# Nanobody design against a DUF2147 domain-containing protein

A tryptophan heads an aromatic-rich loop on the target, a DUF2147 domain-containing protein from Sphingobacteriaceae. This loop and the strands nearby form the site for a 117-residue nanobody. All structures and binding outcomes here are computer predictions, and none comes from an assay.

Target sequence: MIKEAGKVIKDQHVLFSFLVLLLITGGLKKAEAQAVAPADKICGKWMSEEKNCIVNVYKSGNEFGAKLMWFNDSDDKSQPMNARTDYKNPDPTLRKRKLIGMEVLENLTYNPATNSWENGIIYDAKSGHKWSSAASLAANNTNILKVTGYWHFKFLGKTMTFNRM

Starting nanobody: QVQLQESGGGLVQAGGSLRLSCAASGSITSSNPMGWYRQAPGKQRELVAVIRNERTGYADSVKGRFTISRDNAKNTVYLQMDSLRPEDTAVYYCNARDPDYFYDEYWGQGTQVTVSS

Here is the predicted structure of the unmutated complex.
Amino acid sequence: MIKEAGKVIKDQHVLFSFLVLLLITGGLKKAEAQAVAPADKICGKWMSEEKNCIVNVYKSGNEFGAKLMWFNDSDDKSQPMNARTDYKNPDPTLRKRKLIGMEVLENLTYNPATNSWENGIIYDAKSGHKWSSAASLAANNTNILKVTGYWHFKFLGKTMTFNRM
Amino acid sequence: QVQLQESGGGLVQAGGSLRLSCAASGSITSSNPMGWYRQAPGKQRELVAVIRNERTGYADSVKGRFTISRDNAKNTVYLQMDSLRPEDTAVYYCNARDPDYFYDEYWGQGTQVTVSS
């Protein structure tokens, strides 16, 4: 009798935990129903395949841009990441800005017909030059981003690969 | 070190043809973008044609008249210019770019092409 009463109490604890789990699961299912729009799948933090930089891709109106969040500074330990500036920028008013947090990609617009982001501009602080850019997600893996910087034609360009963080 | 040597410029009558050559030395391969630019008096330098591996691109003003090609054995790029017009008169420059650092570029000294009416 007492042992069966103790077992019944444990069984009611299990049922109580089961009801709480159902409420949590229901909430998770509802949150998952709000899928990311196809154009917005490019947004978020991305690490380069070489693991030498992190960018944050964001939406601004009907366009997409990216900011430099981190880069490997092991090439010159006397100049740590947070101290490096955009000193080669052709605009003198921008030369003292930190590399961290600066815009490196802008003006990308989504094309649903090709499922790609087109007409962007890449800024390369190493040279102070701007390049045309396009981006796409891998056909079978939306956690892989490919960004092509190019001059005139895409086949003249270089494609950089990023993994979603 | 990369060096580019142009040849084949000259004077030609309108409707005629001319073939430019650009011999590359150093570590240039077919993966280096190579091409031709031109600069007419009082104008900015403009792209004419470009080749990388087997892919080609042309300015709209020369499509169908000019053909770029590469001989990998000779490390030489050619520009075949057909149906020449007086507005094609310019100094033509050979250009090459690094395959990985495309802002690193090399220029030839240029060759004059003059198309008379």

Numbering runs sequentially along each chain, without an antibody scheme. The target loop includes Trp151, His152, Phe153, Phe155 and Leu156, while His129, Trp131, Gly157 and Lys158 lie in strands. Each variant is built on and compared with the working design, the best one so far. All changes are in the nanobody.

## P33E and R55H

With P33E in CDR1 and R55H in CDR2, computed binding goes down sharply. In the working design, Pro33 rests on target Leu156 and Arg55 lies against target Phe155. The variant has no reliable pose. A charge beside leucine may be costly, as may a shorter side chain at 55.

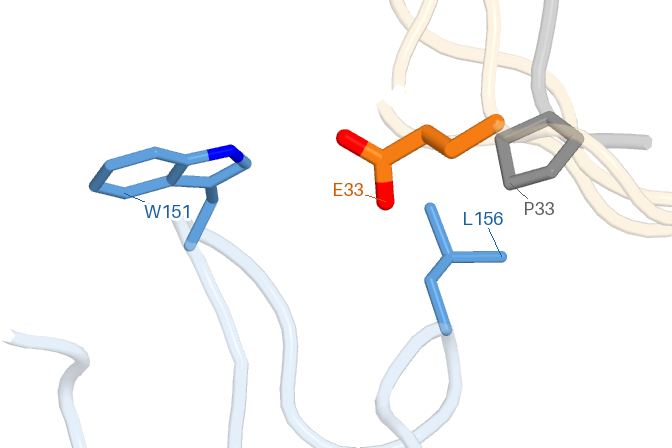
P33E near target Trp151 and Leu156, with the old side chain in gray, the new one in orange and target residues in blue. These views use one predicted model apiece and draw its polar contacts as dashes; the text follows the consensus of the predictions, so the two can differ.

## R55N and G57Q

The CDR2 pair R55N and G57Q is disfavored by the calculation, which finds no dependable pose. Asparagine lacks the long chain that Arg55 lays against target Phe155. Glutamine adds bulk where Gly57 just grazes target Phe153 and Phe155. Either could be responsible.

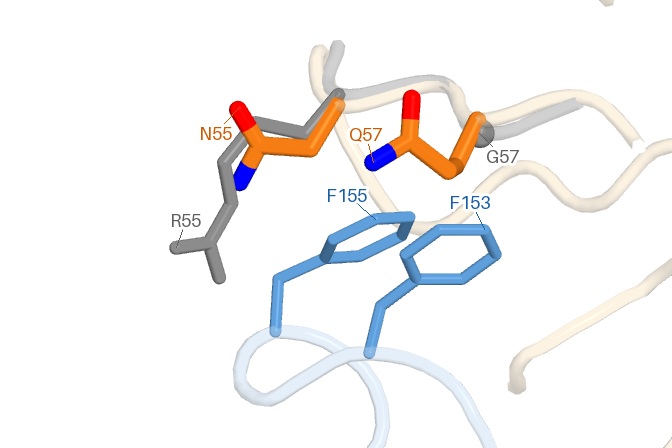
G57Q and R55N overlaid on the earlier pose, with target Phe153 and Phe155.

## T56Q and D100N

T56Q in CDR2 and D100N in CDR3 leave computed binding about level, although the pose moves. Gln56 brushes target Phe155 as threonine does, and Asn100 gives up the aspartate's faint contact with target Lys158. Both positions appear peripheral. Neither change is kept.

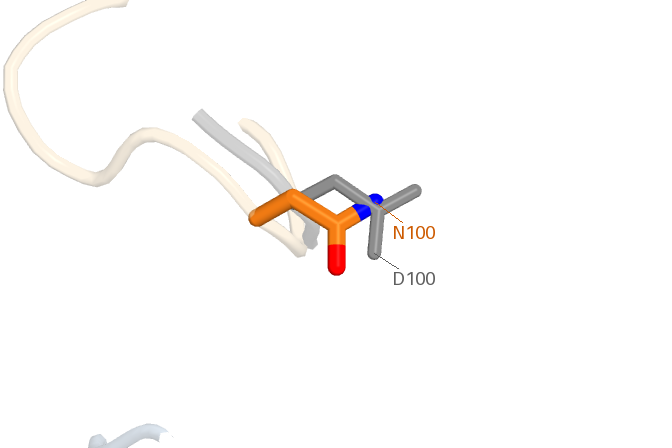
D100N, with the old binder overlaid on the new pose and no target residue close enough to draw.

## G57L and R97I

Computed binding goes down steeply with G57L in CDR2 and R97I in CDR3, and no pose is trustworthy. Leucine may crowd the target phenylalanines beside Gly57. Isoleucine, short and branched near the backbone, may fail to reproduce the packing of Arg97 on target Trp151.

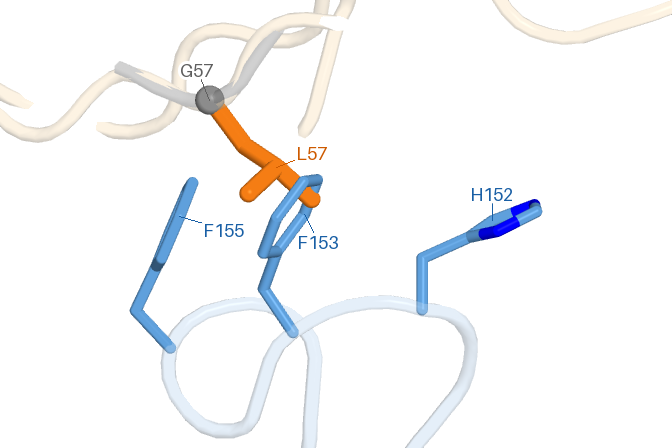
G57L overlaid on the earlier pose, with target His152, Phe153 and Phe155.

## R97I and D100L

The calculation disfavors R97I with D100L, both in CDR3, and leaves the pose uncertain. The changes remove the arginine on target Trp151 and the aspartate near target Lys158. Since Asn100 is tolerated, Ile97 is the likelier cause, though leucine could carry its own cost.

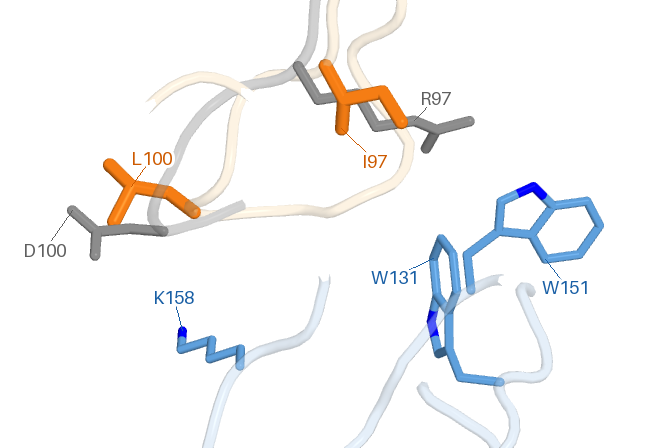
D100L and R97I, with target Trp131, Trp151 and Lys158.

## F102Y and Y103L

Computed binding holds roughly steady with F102Y and Y103L in CDR3. Phe102 packs against target Trp131 and Gly149. In a shifted pose, Tyr102 instead meets Trp151, Leu156 and Gly157 and hydrogen-bonds to the Leu156 backbone. Leu103 only skims target Ser127, His129 and Trp131, where Tyr103 packs. Gains and losses may cancel, and the working design stays.

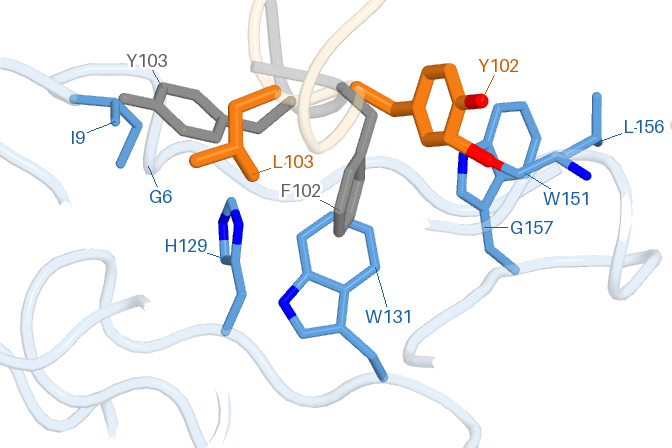
F102Y and Y103L, with the old binder overlaid on the new pose, near target His129, Trp131, Trp151, Leu156 and Gly157.

## Y58D and E105D

Y58D in CDR2 and E105D in CDR3 make little difference to computed binding and are not kept. The pose shifts, but position 58 still only grazes target Phe153, and neither acid at 105 makes a lasting contact. Both seem to lie outside the core interface.

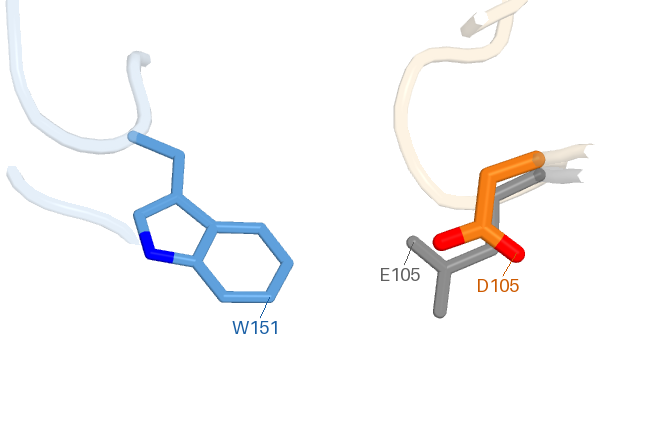
E105D, with target Trp151.

## G57L and R97V

G57L with R97V is strongly disfavored by the calculation, and the pose is unreliable. Valine is branched like isoleucine and shorter still, so it may poorly replace Arg97 on target Trp151. Leu57 again adds bulk by target Phe153 and Phe155, so the effects cannot be separated.

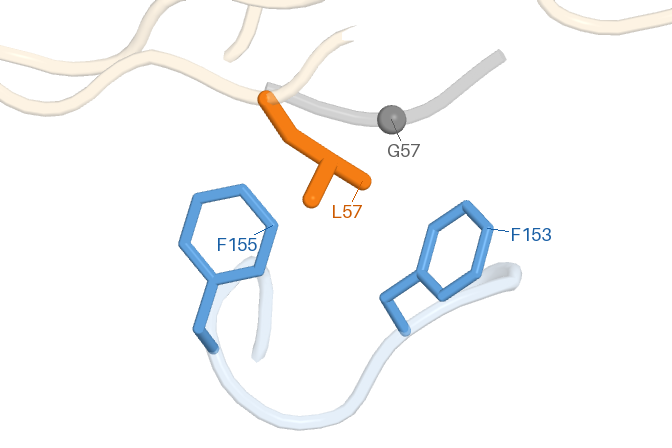
G57L, with target Phe153 and Phe155.

## R52Y and Y101I

Computed binding goes up with R52Y in CDR2 and Y101I in CDR3, and this variant becomes the working design. Arg52 packs against target Phe155 and Leu156 and hydrogen-bonds to the Phe155 backbone. In an adjusted pose, Tyr52 retains the packing without that bond. An aromatic ring plausibly suits this nonpolar patch better than a charge. Position 101 has no stable contact before or after, but could influence the shape of CDR3.

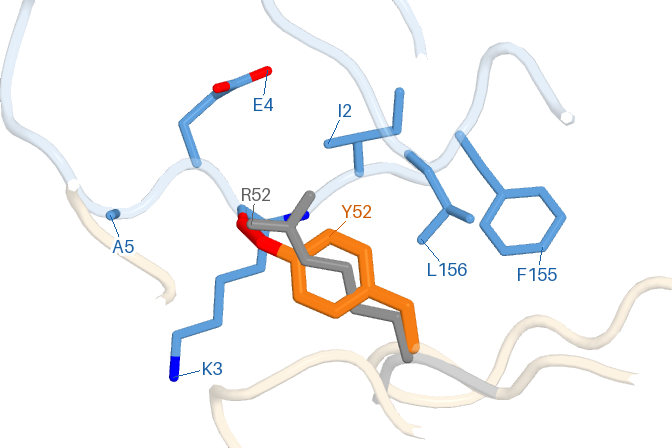
R52Y, with the old binder overlaid on the new pose, near target Phe155, Leu156 and Ile2 to Ala5.

## R97M and Y103H

The calculation favors R97M and Y103H in CDR3, and both are carried forward. Met97 keeps the arginine's contact with target Trp151 and adds Leu156. Long, flexible and uncharged, it may fit where isoleucine and valine do not. Tyr103 lies against target Ser127 and His129, whereas His103 packs against His129, Trp131 and Trp151.

As the pose moves, nanobody Val50 gains target Phe155, the Ile101 backbone hydrogen-bonds to target Trp131, and Phe102 trades packing on Trp131 for Gly157. The improvement belongs to the pair.

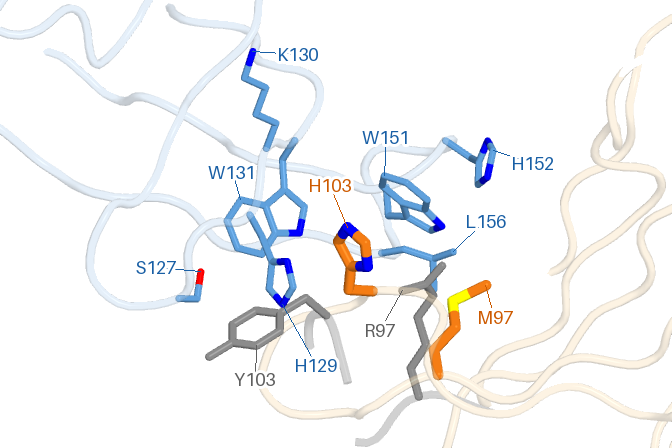
Y103H and R97M, with target residues including His129, Trp131, Trp151 and Leu156.

## D104P

With D104P alone in CDR3, computed binding goes up, giving a new working design. Asp104 packs against and hydrogen-bonds to target Trp151, while proline keeps only the packing. The pose shifts, nanobody Tyr37 loses a hydrogen bond to target His152, and Met97 leaves target Leu156. These losses do not explain the gain. Proline may stiffen CDR3 and offer the tryptophan a better nonpolar surface.

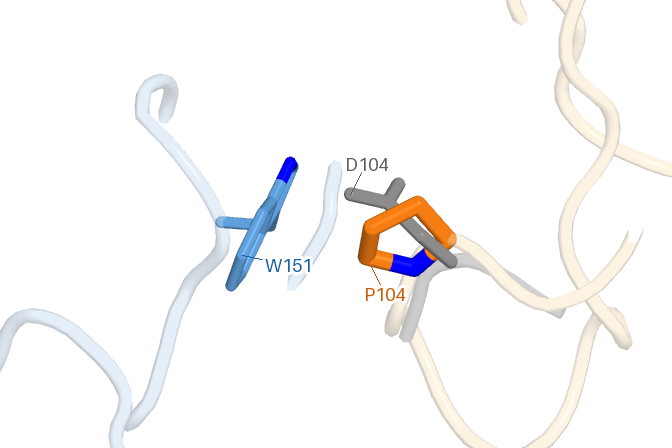
D104P, with the old binder overlaid on the new pose, beside target Trp151.

## Y52R and F102S

Y52R in CDR2 with F102S in CDR3 sends computed binding far down. In an altered pose, Arg52 hydrogen-bonds to the target backbone at Phe155 and Gly157 and keeps packing on Phe155, but loses the tyrosine's contact with Leu156. Ser102 bonds to the target backbone at Leu156 and Lys158 and stays against Gly157. It lacks the phenylalanine's packing on Leu156 and its backbone bond to target Trp131. The new hydrogen bonds apparently cannot make up for these losses.

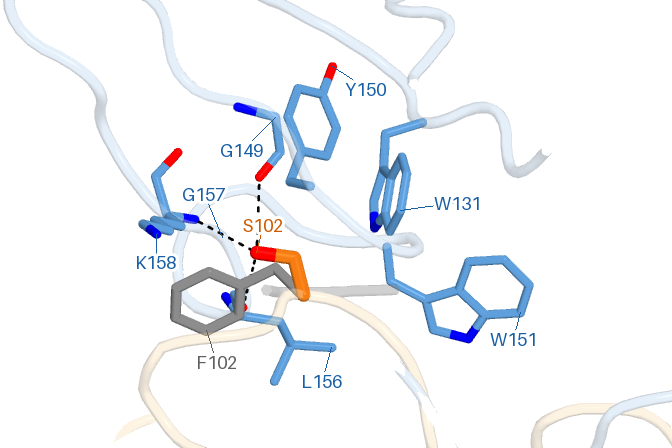
F102S, with target residues including Trp131, Trp151, Leu156, Gly157 and Lys158.

## G57R and P99A

G57R in CDR2 and P99A in CDR3 are heavily disfavored by the calculation. Arg57 packs on target Phe153 and Phe155, which glycine hardly reaches. Ala99 makes a backbone hydrogen bond to target Lys158, where proline has no steady contact. In the shifted pose, nanobody Tyr37 bonds to target His152 and Ile101 packs on target Trp131, but Tyr52 leaves target Leu156. The mostly added contacts do not account for the drop, which may reflect the backbone preferences of glycine and proline.

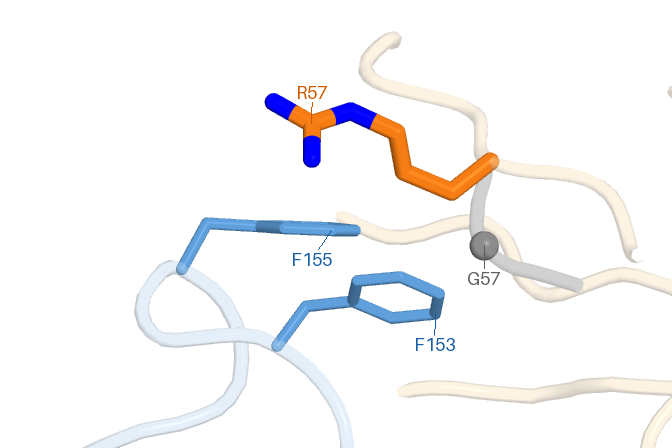
G57R, with target Phe153 and Phe155.

## V50D and G57S

Computed binding goes down a long way with V50D and G57S in CDR2, and no credible pose emerges. Val50 sits against target Phe153, Phe155 and Leu156, where burying an aspartate would probably be expensive. Serine also replaces the glycine at the edge of this patch and may contribute.

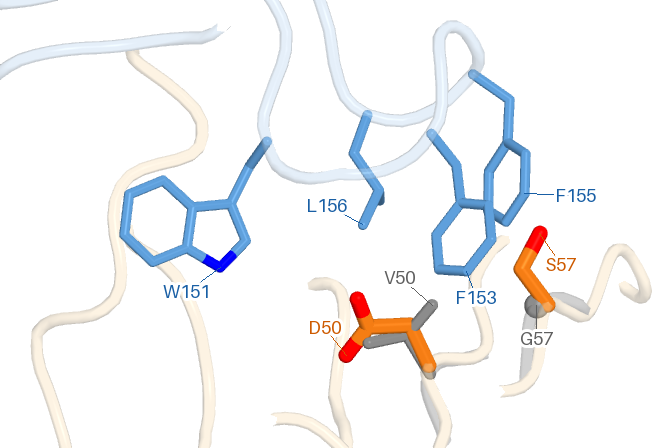
V50D and G57S overlaid on the earlier pose, with target Trp151, Phe153, Phe155 and Leu156.

## I101N and F102P

The CDR3 changes I101N and F102P are disfavored by the calculation. The pose moves, Asn101 packs on target Trp131 where isoleucine only brushes it, and Met97 regains target Leu156. Pro102 keeps Leu156 but loses target Gly157 and the backbone hydrogen bond to Trp131. Proline has no backbone NH to donate, which may matter here.

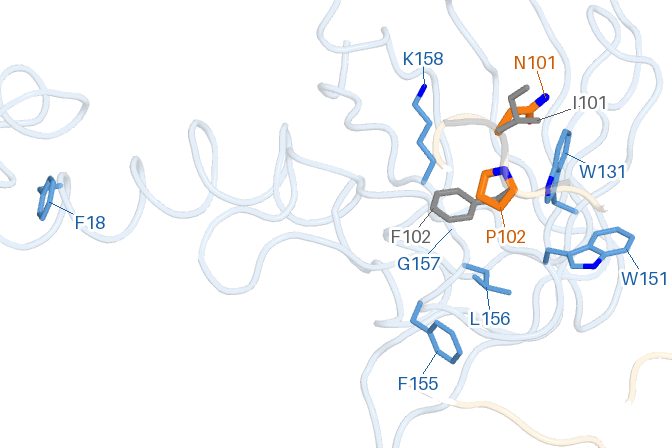
F102P and I101N, with target residues including Trp131, Trp151, Leu156 and Gly157.

## I101S and H103D

With I101S and H103D in CDR3, computed binding goes down sharply. In a changed pose, Ser101 remains marginal, grazing target Ile9 and Trp131. Asp103 abandons the histidine's packing on target His129, Trp131 and Trp151 and only skims Gly6 and Lys10. Phe102 loses its backbone bond to Trp131, though Met97 reaches target Leu156. A small acid seems a poor match for the aromatic cluster.

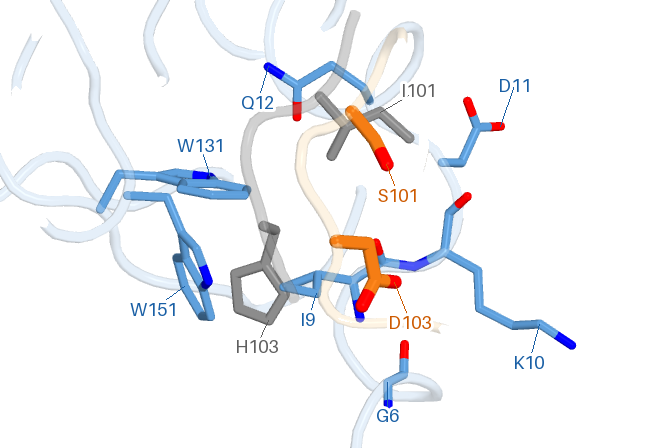
H103D and I101S, with target residues including Gly6, Ile9, Lys10, Trp131 and Trp151.

## F102M

F102M in CDR3 leaves computed binding essentially unchanged and is not kept. Like phenylalanine, methionine packs on target Leu156 and Gly157 and preserves the backbone bond to Trp131. Met97 also gains Leu156, and the Pro99 backbone bonds to target Lys158. Position 102 apparently does not need a ring.

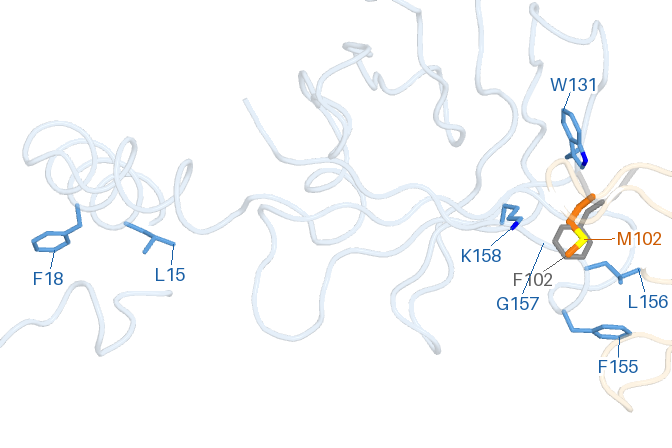
F102M, with target residues including Trp131, Phe155, Leu156 and Gly157.

## H103N

H103N alone in CDR3 is strongly disfavored by the calculation. Histidine packs on target His129, Trp131 and Trp151, while asparagine just grazes His129. The pose shifts and Phe102 loses its backbone bond to Trp131, although Met97 gains target Leu156. Asparagine is also polar, so histidine's ring is probably what counts in this pose.

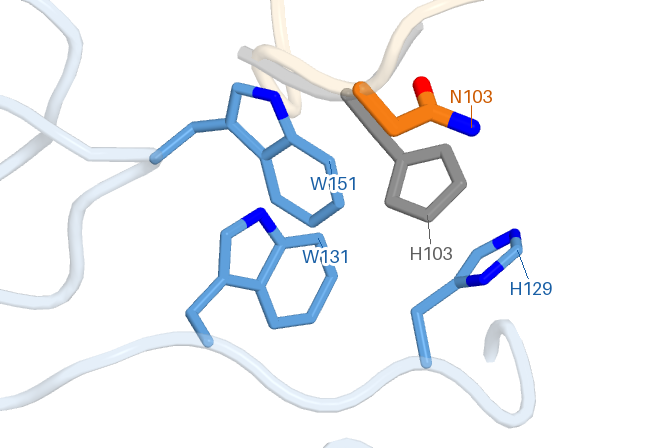
H103N, with target His129, Trp131 and Trp151.

## The resulting design

The best design carries R52Y, R97M, Y101I, Y103H and D104P. Its computed binding is far above that of the start, and its interface is predicted with confidence.

Final nanobody: QVQLQESGGGLVQAGGSLRLSCAASGSITSSNPMGWYRQAPGKQRELVAVIYNERTGYADSVKGRFTISRDNAKNTVYLQMDSLRPEDTAVYYCNAMDPDIFHPEYWGQGTQVTVSS

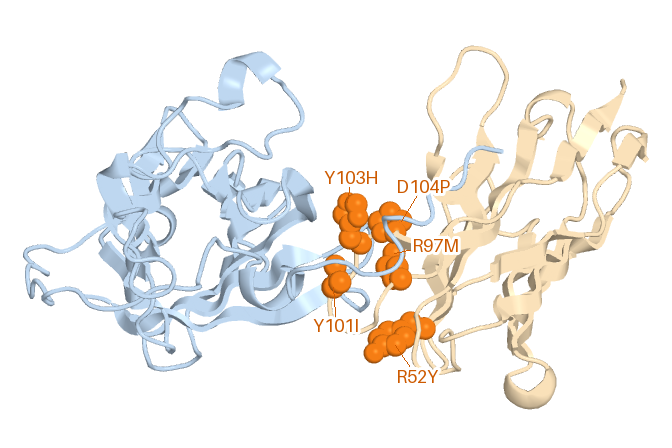
The final complex, with the target in pale blue, the nanobody in pale orange and changed side chains as orange spheres.

## What the target wants

The predictions favor largely nonpolar cover for the target's aromatic loop. Nanobody Pro33, framework Leu47, Val50 and Tyr52 together cover target His152, Phe153, Phe155 and Leu156, and the long chain of Arg55 lies against Phe155. Target Trp151 is met by flexible Met97, rigid Pro104 and a hydrogen bond from framework Tyr37.

The calculation also prefers a sizeable hydrophobic residue at 102, phenylalanine or methionine, against target Leu156 and Gly157, with its backbone bonded to Trp131. At 103 it favors a histidine ring among target His129, Trp131 and Trp151. Positions 56, 58, 100 and 105 appear more forgiving.

The clearest thing to avoid is asparagine at 103. Computed binding also goes down in variants with acids at 33, 50 or 103, shorter residues at 55, isoleucine or valine at 97, serine or proline at 102, or any tested replacement of Gly57, though each of these comes with a second change. Extra hydrogen bonds alone are a poor guide to predicted binding at this site.